Side-chain replacements in a nanobody directed at a PRC-barrel protein

The target was a PRC-barrel domain-containing protein from Halobacteria, possibly a single domain of it.

Target sequence: MNTATIDDERIEERIENPEPKHLLRLREGRVIGVHTDSYDIIGRVTEEGELEVASDGEVGVIVSIYILLGGGESQFAYLIYSNDSLGEKMELNIVGPGGESEPLEGLEVVSDE

Starting nanobody: QVQLQESGGGLVQPGGSLRLSCAASGRTSSILLMSWFRQAPGKEREFVAVAPRGKDRTFYADSVQGRFTVSRDDAKNTVYLQMNSLKPEDTAVYYCAIKLFHSTRNGYDYWGQGTQVTVSS

Predicted structure:
């Protein structure tokens, strides 16, 4: 089944197994490709990520995106890094009834043009 | 170590309104999603509404769109459900659920015990 994809010529940067630094440098308005087991999404960054510290000292980064293609009925998602007592996670989280989340496997940054 | 306490349920006539609240207490952490579900007798639990982190990203079940409004007060870690134009079909136990920012599971992390809403003349 074909899903939303970005032509290689438009990809400014392709990242396998993203790290927190890759989320932290995403700027508002940037178009990105997001890949998980179930999703191949094209989205636009709507809120940039910052290091956030929970009151219990656990660390995370949240990037908000608007889904342009590939999200089914969902229009919003988050890219989330978290580091808690059970370890580190890098995930796509879909805003929807199921509270769905999946490990983030790939990230593509699209040229501004 | 989060406890959810729903309140605001009760008996109301058709066309009436109720406002439900659900306060999260316990270990403080950032809450990503705050949601409402409901379960009528003999039916499976169904999604009602979700208030994600950030404004203007709420999402509703078709059956309540335009009649219910979900909102959250992050200073109080509380989600609300304003229910207007209530119908007998809205009769159910209403549950709140939350998903934490650094959750270790797929889906919602904590669920309340529920509050009964009964719409009857």
């Amino acid at each position: 089944m074909n899903t939303a994809t970005i032509d290689d010529e438009r990809i400014e940067e392709r990242i396998e197994n993203p790290e927190p630094k890759h989320l932290l440098r995403l700027r508002e308005g940037r178009v990105i490709g997001v890949h998980t087991d179930s999703y191949d999404i094209i989205g636009r960054v709507t809120e940039e990520g910052e290091l956030e510290v929970a009151s219990d000292g656990e660390v995370g980064v949240i990037v908000s995106i608007y889904i342009l293609l590939g999200g089914g009925e969902s229009q919003f998602a988050y890219l989330i890094y978290s580091n808690d007592s059970l370890g580190e996670k890098m995930e796509l989280n879909i805003v929807g009834p199921g509270g769905e989340s999946e490990p983030l496997e790939g990230l593509e940054v699209v040229s501004d043009e | 170590q989060v406890q959810l306490q729903e309140s605001g349920g009760g008996l109301v006539q058709p066309g009436g309104s109720l406002r439900l609240s659900c306060a999260a207490s316990g270990r403080t952490s950032s809450i990503l999603l705050m949601s409402w579900f409901r379960q009528a007798p003999g039916k499976e639990r169904e999604f009602v509404a979700v208030a994600p982190r950030g404004k203007d990203r709420t999402f509703y079940a078709d059956s309540v769109q335009g009649r219910f409004t979900v909102s959250r007060d992050d200073a109080k870690n509380t989600v609300y459900l304003q229910m207007n134009s209530l119908k007998p079909e809205d009769t159910a136990v209403y549950y709140c659920a939350i998903k934490l920012f650094h959750s270790t599971r797929n889906g919602y992390d904590y669920w309340g015990q529920g509050t009964q809403v009964t719409v009857s003349s």

The site comprised target strands bearing Ile62, Phe76, Tyr78, Ile80 and Asn93, together with nearby loops, including the glycine-rich stretch from Val95 to Glu100. Residues were numbered sequentially along each chain, without an antibody numbering scheme. All structures and binding outcomes were computed predictions, not measurements. Each trial made replacements in the incumbent, the best binder up to that point, and was compared with it.

1. With Pro52→Trp + Lys99→Leu + Phe101→Tyr, the binder was predicted to bind far less tightly. Pro52 in CDR2 had rested on target Tyr78 and Val95. In CDR3, Lys99 had lain against target Gly99, and Phe101 against target Gly60, Ile62 and Ile80. The variant could not be placed reliably, leaving its new contacts unknown.

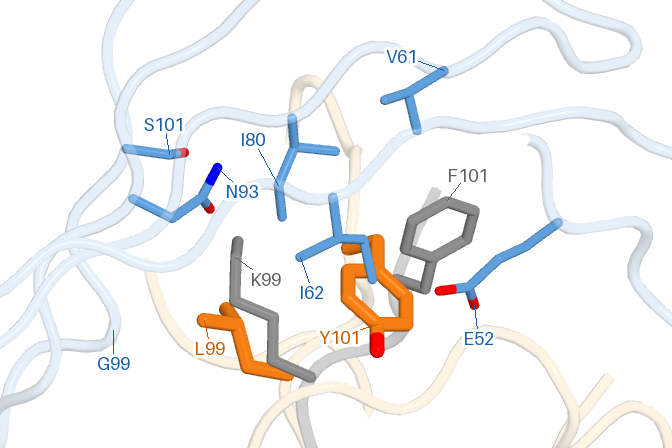
Phe101→Tyr and Lys99→Leu near target Ile62, Ile80 and Gly99, with old side chains gray, new ones orange and target residues blue. The close-ups each come from a single predicted structure, whose polar contacts are dashed; the text counts only contacts that most of the models share.

2. The Val50→Tyr + Arg57→Ala + Tyr108→Glu variant was a much weaker binder in the prediction, with no dependable pose. Val50 had only grazed target Val95. Alanine could not reproduce Arg57's salt bridge to target Glu47 or its hydrogen bonds to Thr46 and Ser64. Glutamate removed the Tyr108 ring, which had covered target Gly99 while the residue hydrogen-bonded to the Gly96 backbone.

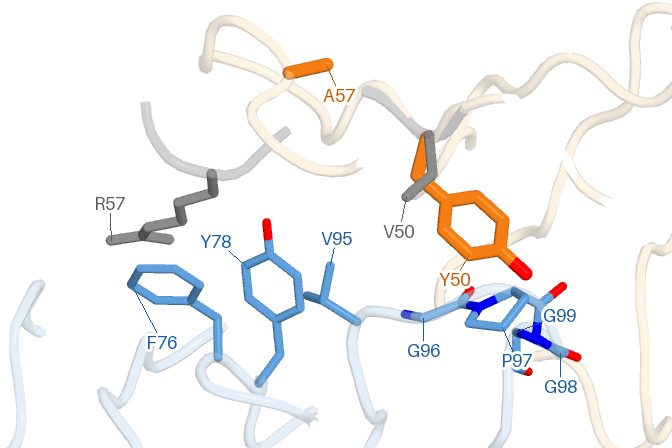
Val50→Tyr and Arg57→Ala near target Phe76, Tyr78 and Val95.

3. Once Ser29→Phe + Leu32→Phe + Arg53→Pro + His102→Ser was introduced, the binder was expected to bind more loosely, and its placement became uncertain. In CDR1, Ser29 had touched target Ala54, and Leu32 had sat against target Tyr78, Ile80 and Asn93, where a rigid ring may have fitted poorly. Arg53's salt bridge to target Glu52 and His102's hydrogen bond to target Glu58 were also at stake.

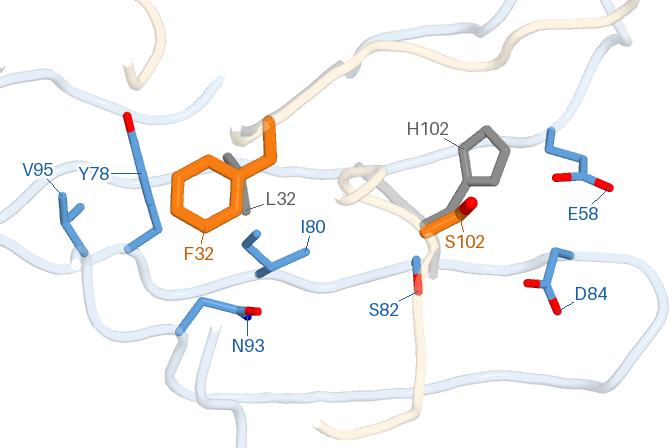
Leu32→Phe and His102→Ser near target Glu58, Tyr78 and Ile80.

4. In predicted binding, Arg53→Trp + Asp56→Arg + Lys99→Phe made the binder far inferior to the incumbent. No credible pose emerged. Aromatic rings displaced the flexible, charged side chains that had met target Glu52 and Gly99, while the charge reversal affected a residue that had merely brushed target Phe76.

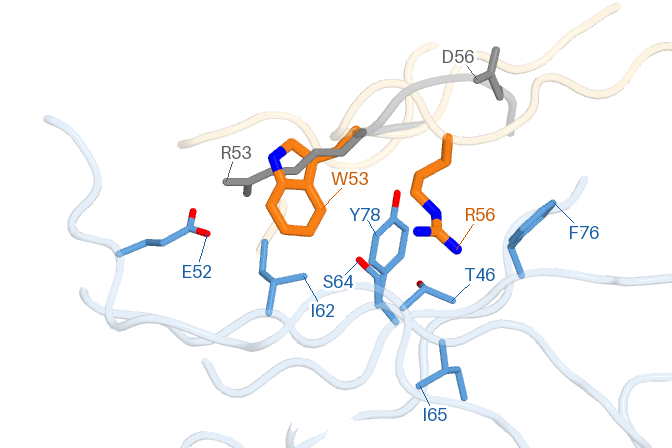
Asp56→Arg and Arg53→Trp near target Glu52, Ile62 and Phe76.

5. Where Leu32→Arg + Lys99→Gln + Gly107→Ser + Tyr108→Leu was made, predicted affinity fell steeply and the pose was unresolved. Arginine brought charge to a largely hydrophobic contact. The other replacements all bordered target Gly99, whose backbone had been hydrogen-bonded to that of binder Gly107.

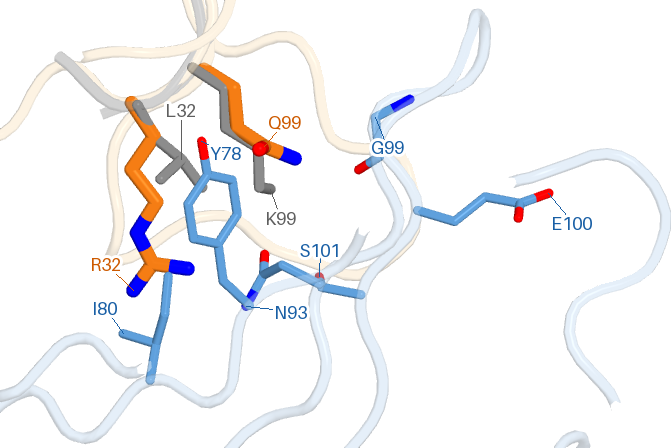
Leu32→Arg and Lys99→Gln near target Tyr78, Ile80 and Gly99.

6. With Arg57→Trp + Ser103→Gln + Thr104→Met + Tyr108→Met, the modelled binder bound much less tightly and lacked a trustworthy pose. Ser103 had made a backbone hydrogen bond to target Lys89, which Thr104 scarcely reached. As in trial 2, Arg57's polar network and Tyr108's ring were removed together, so their contributions could not be separated.

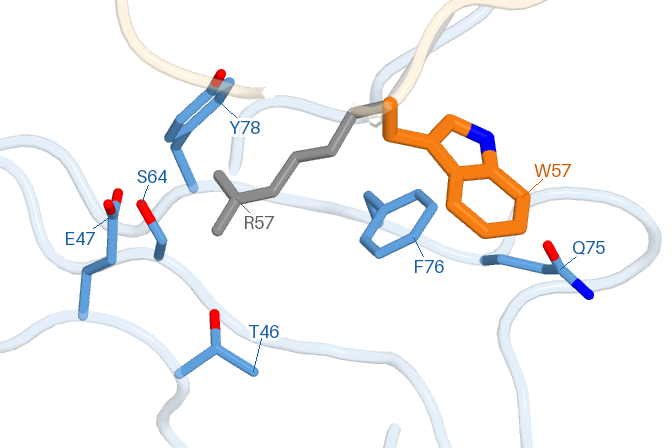
Arg57→Trp near target Thr46, Glu47, Ser64 and Phe76.

7. The Arg53→Trp + Lys99→Arg + Arg105→Gly variant was predicted to be a weaker binder than the incumbent. Its position on the target was uncertain. Charge was retained at binder position 99, but the salt bridge to target Glu52 was forfeited. Arg105 had hardly touched target Ser101, although glycine there may have loosened CDR3.

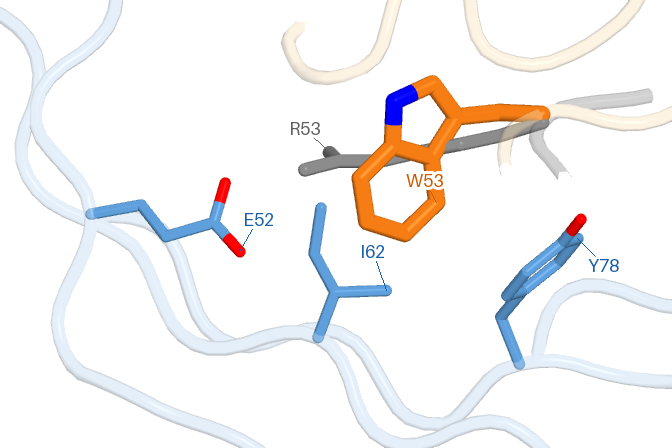
Arg53→Trp near target Glu52, Ile62 and Tyr78.

8. Once Lys99→Gln was introduced alone, the binder was computed to bind far more loosely. This replacement sufficed to eliminate any reliable pose, which the modest contact with target Gly99 did not explain. Lysine's reach and positive charge may have suited this acidic target, or helped to shape CDR3.

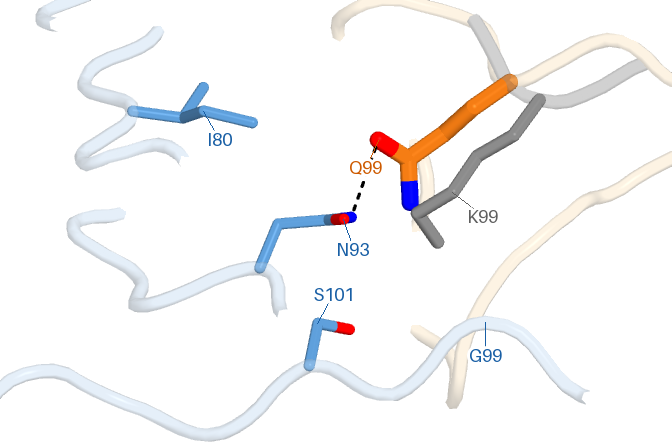
Lys99→Gln near target Asn93, Gly99 and Ser101.

9. In predicted binding, Arg105→Lys left the binder about on par with the incumbent. Either side chain only skimmed target Ser101, consistent with a peripheral position tolerating a conservative exchange. Binder Lys99 gained a hydrogen bond to that serine, but the starting design remained the incumbent.

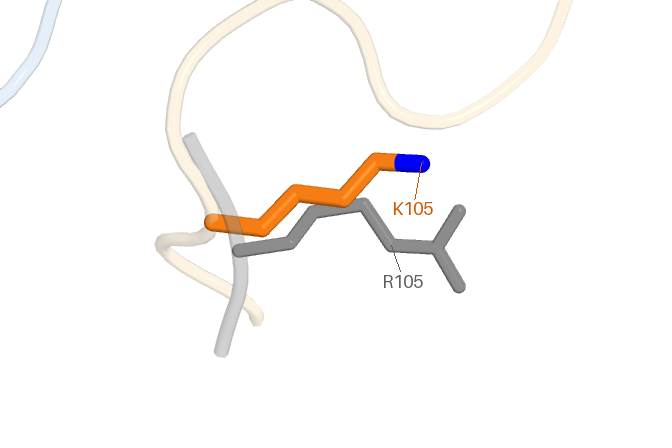
Arg105→Lys, with no target residue close enough to be drawn.

10. Where Leu32→Phe + Lys99→Arg + His102→Ser was made, predicted affinity dropped sharply, with no convincing pose. Each replacement had appeared in an earlier weakened variant, but none was tested alone. Together they put at risk the packing on target Tyr78, Ile80 and Gly99 and the hydrogen bond to target Glu58.

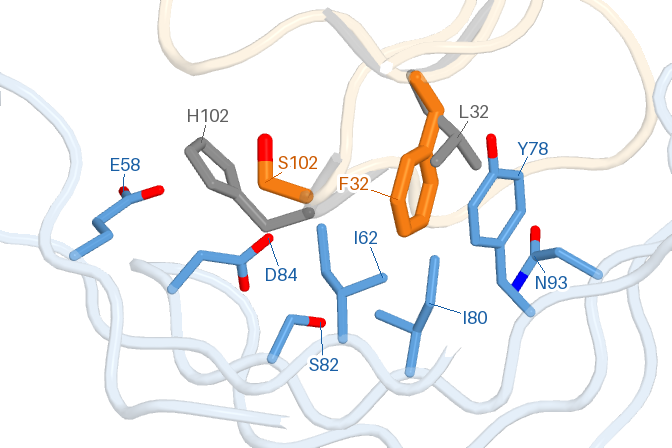
Leu32→Phe and His102→Ser near target Glu58, Ile80 and Asn93.

11. With Ser29→Leu + Phe101→Ile + His102→Asn, the binder was predicted to bind more tightly, and this variant became the incumbent. Leu29 kept the contact with target Ala54 and extended to Glu58. Ile101 packed only on target Ile62, while Asn102 hydrogen-bonded to target Asp84 instead of Glu58, a pairing suited to its amide. Binder Leu32 also reached target Ile62, and binder Ser30 bonded to target Glu52. The gain belonged to the combination.

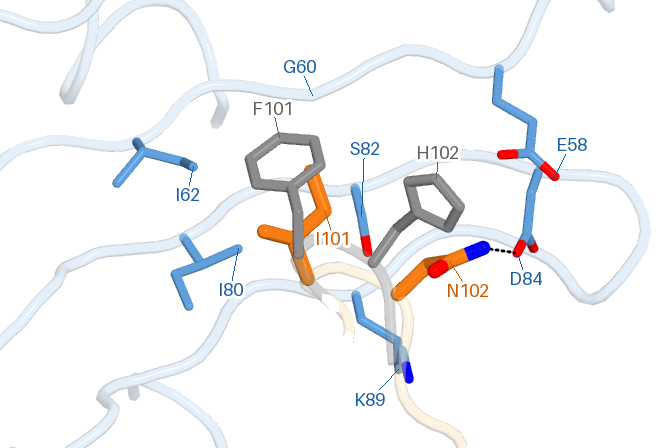
Phe101→Ile and His102→Asn near target Glu58, Ile62, Ile80 and Asp84.

12. The Leu33→Ser + Pro52→Leu + Asn102→Thr variant was a far weaker binder in the model and could not be positioned with confidence. Leu33 had touched the target only lightly. Leucine at position 52 may have crowded target Tyr78 and Val95, and the shorter threonine may have missed target Asp84.

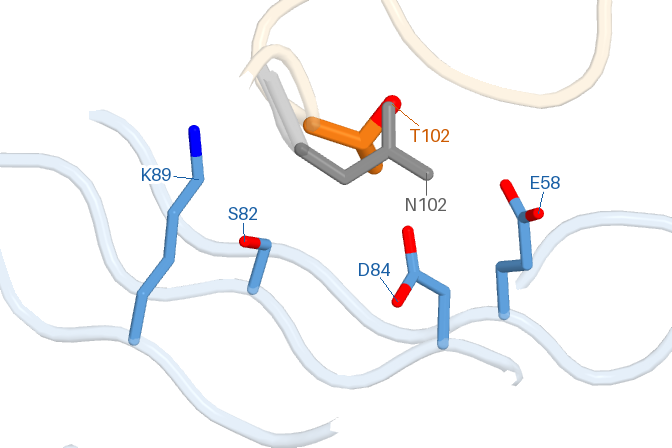
Asn102→Thr near target Ser82, Asp84 and Lys89.

13. Once Ser30→Tyr + Gly54→Thr + Gly107→Arg was introduced, the binder was expected to bind much more loosely. Tyr30 leaned on target Glu52 without serine's hydrogen bond, while Thr54 gained hydrogen bonds to target Ser64 and Tyr78. Arg107 lost the backbone pairing with target Gly99, suggesting that this close approach favored glycine. Binder Asp56 also lost its contacts with target Phe76 and Tyr78.

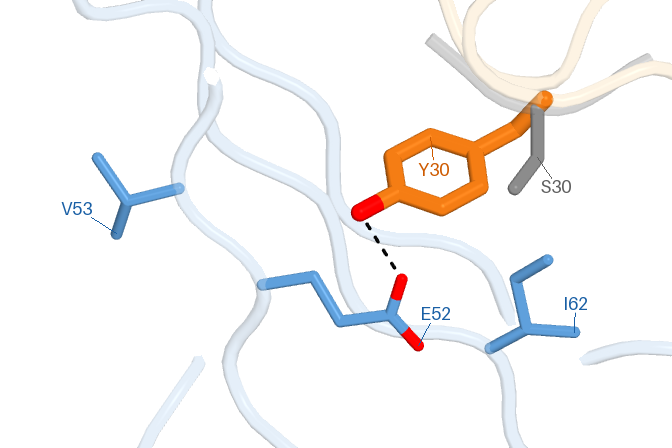
Ser30→Tyr near target Glu52, Val53 and Ile62.

14. In predicted binding, Ser103→Thr + Thr104→Tyr + Asn106→Gln made the binder inferior to the incumbent. Tyr104 spread over target Lys89, Glu91, Glu102 and Pro103, Thr103 gained a backbone hydrogen bond to target Ser101, and Gln106 kept asparagine's contacts. Elsewhere, binder Ser30, Leu32 and Asp56 lost contact with target Glu52, Ile62 and Phe76, respectively. The added CDR3 contacts may therefore have come at the other loops' expense.

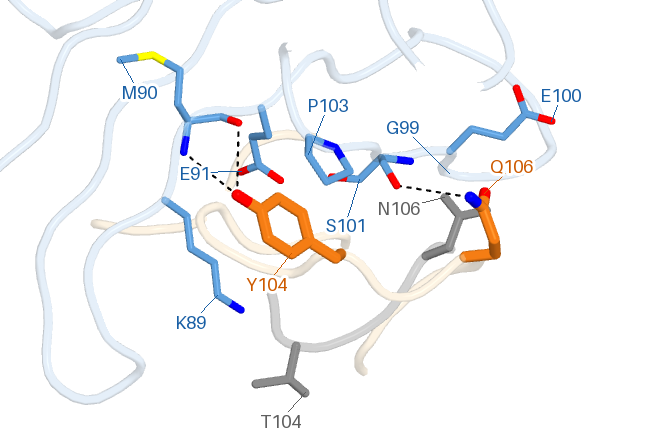
Thr104→Tyr and Asn106→Gln near target Lys89, Glu91 and Ser101.

15. Where Ser30→Asn + Pro52→Ala + Arg53→Leu + Arg57→Asn was made, predicted affinity climbed, giving a new incumbent. The hydrogen bond and salt bridge to target Glu52 both disappeared, so neither seemed essential. Ala52 preserved proline's packing, and Leu53 lay against target Tyr78. Asn57 kept the contact with target Phe76, all that Arg57 still made, and added a hydrogen bond to Tyr78. Binder Phe59 gained target Glu73 and Gly96. Smaller side chains may collectively have let CDR2 seat better.

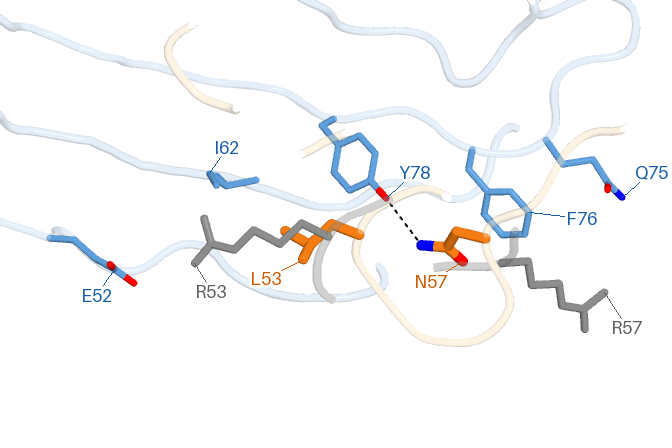
Arg53→Leu and Arg57→Asn near target Glu52, Phe76 and Tyr78.

16. With Lys55→Gly, the binder was predicted to bind more tightly, and the replacement was retained. Neither residue held a steady target contact, so the effect was presumably indirect, perhaps through an easier CDR2 turn. Binder Leu33, Val50 and Lys99 gained packing on target Val95, Gly96 and Gly99, respectively, although the hydrogen bonds from Leu53 to target Tyr78 and from Lys99 to target Asn93 were lost.

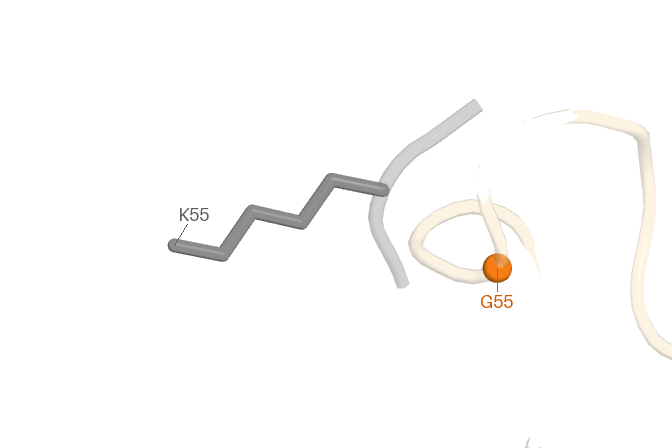
Lys55→Gly, with no target residue close enough to be drawn.

The best design overall combined the replacements of trials 11, 15 and 16. It had a confidently modelled interface and was predicted to bind far better than the starting nanobody.

Final sequence: QVQLQESGGGLVQPGGSLRLSCAASGRTLNILLMSWFRQAPGKEREFVAVAALGGDNTFYADSVQGRFTVSRDDAKNTVYLQMNSLKPEDTAVYYCAIKLINSTRNGYDYWGQGTQVTVSS

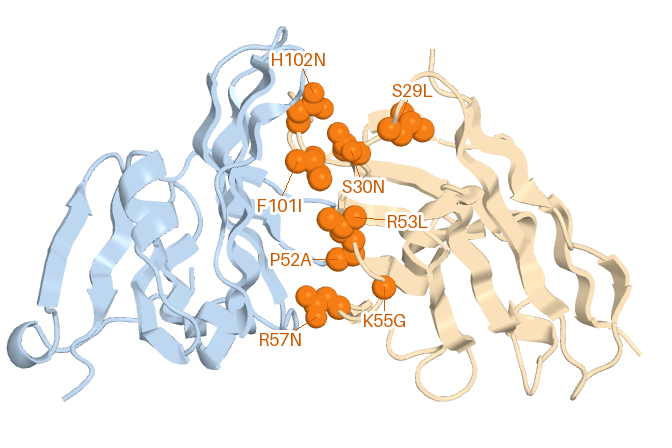
The final complex, with the target pale blue, the binder pale orange and side chains differing from the start shown as orange spheres.

The predictions favored compact aliphatic side chains on the target's hydrophobic patch: binder Leu32 and Ile101 over target Ile62, Tyr78 and Ile80, and binder Leu33, Val50 and Ala52 around target Val95. Short amides suited the polar partners, with binder Asn57 bonding to target Tyr78 and Asn102 to target Asp84. Along the target's glycine-rich loop, the favored binder kept aromatic rings at Phe47, Phe59 and Tyr108, glycine at 107 for backbone pairing, and Lys99 against target Gly99 and Ser101. Only the advantage of lysine over glutamine at 99, the benefit of glycine at 55 and the tolerance of lysine at 105 were isolated; the other preferences were inferred from combinations and contacts. On that evidence, the predictions argued against replacing Lys99, Gly107 or Tyr108, adding bulk at binder positions 32 and 52, or enlarging CDR3 side chains simply to add contacts.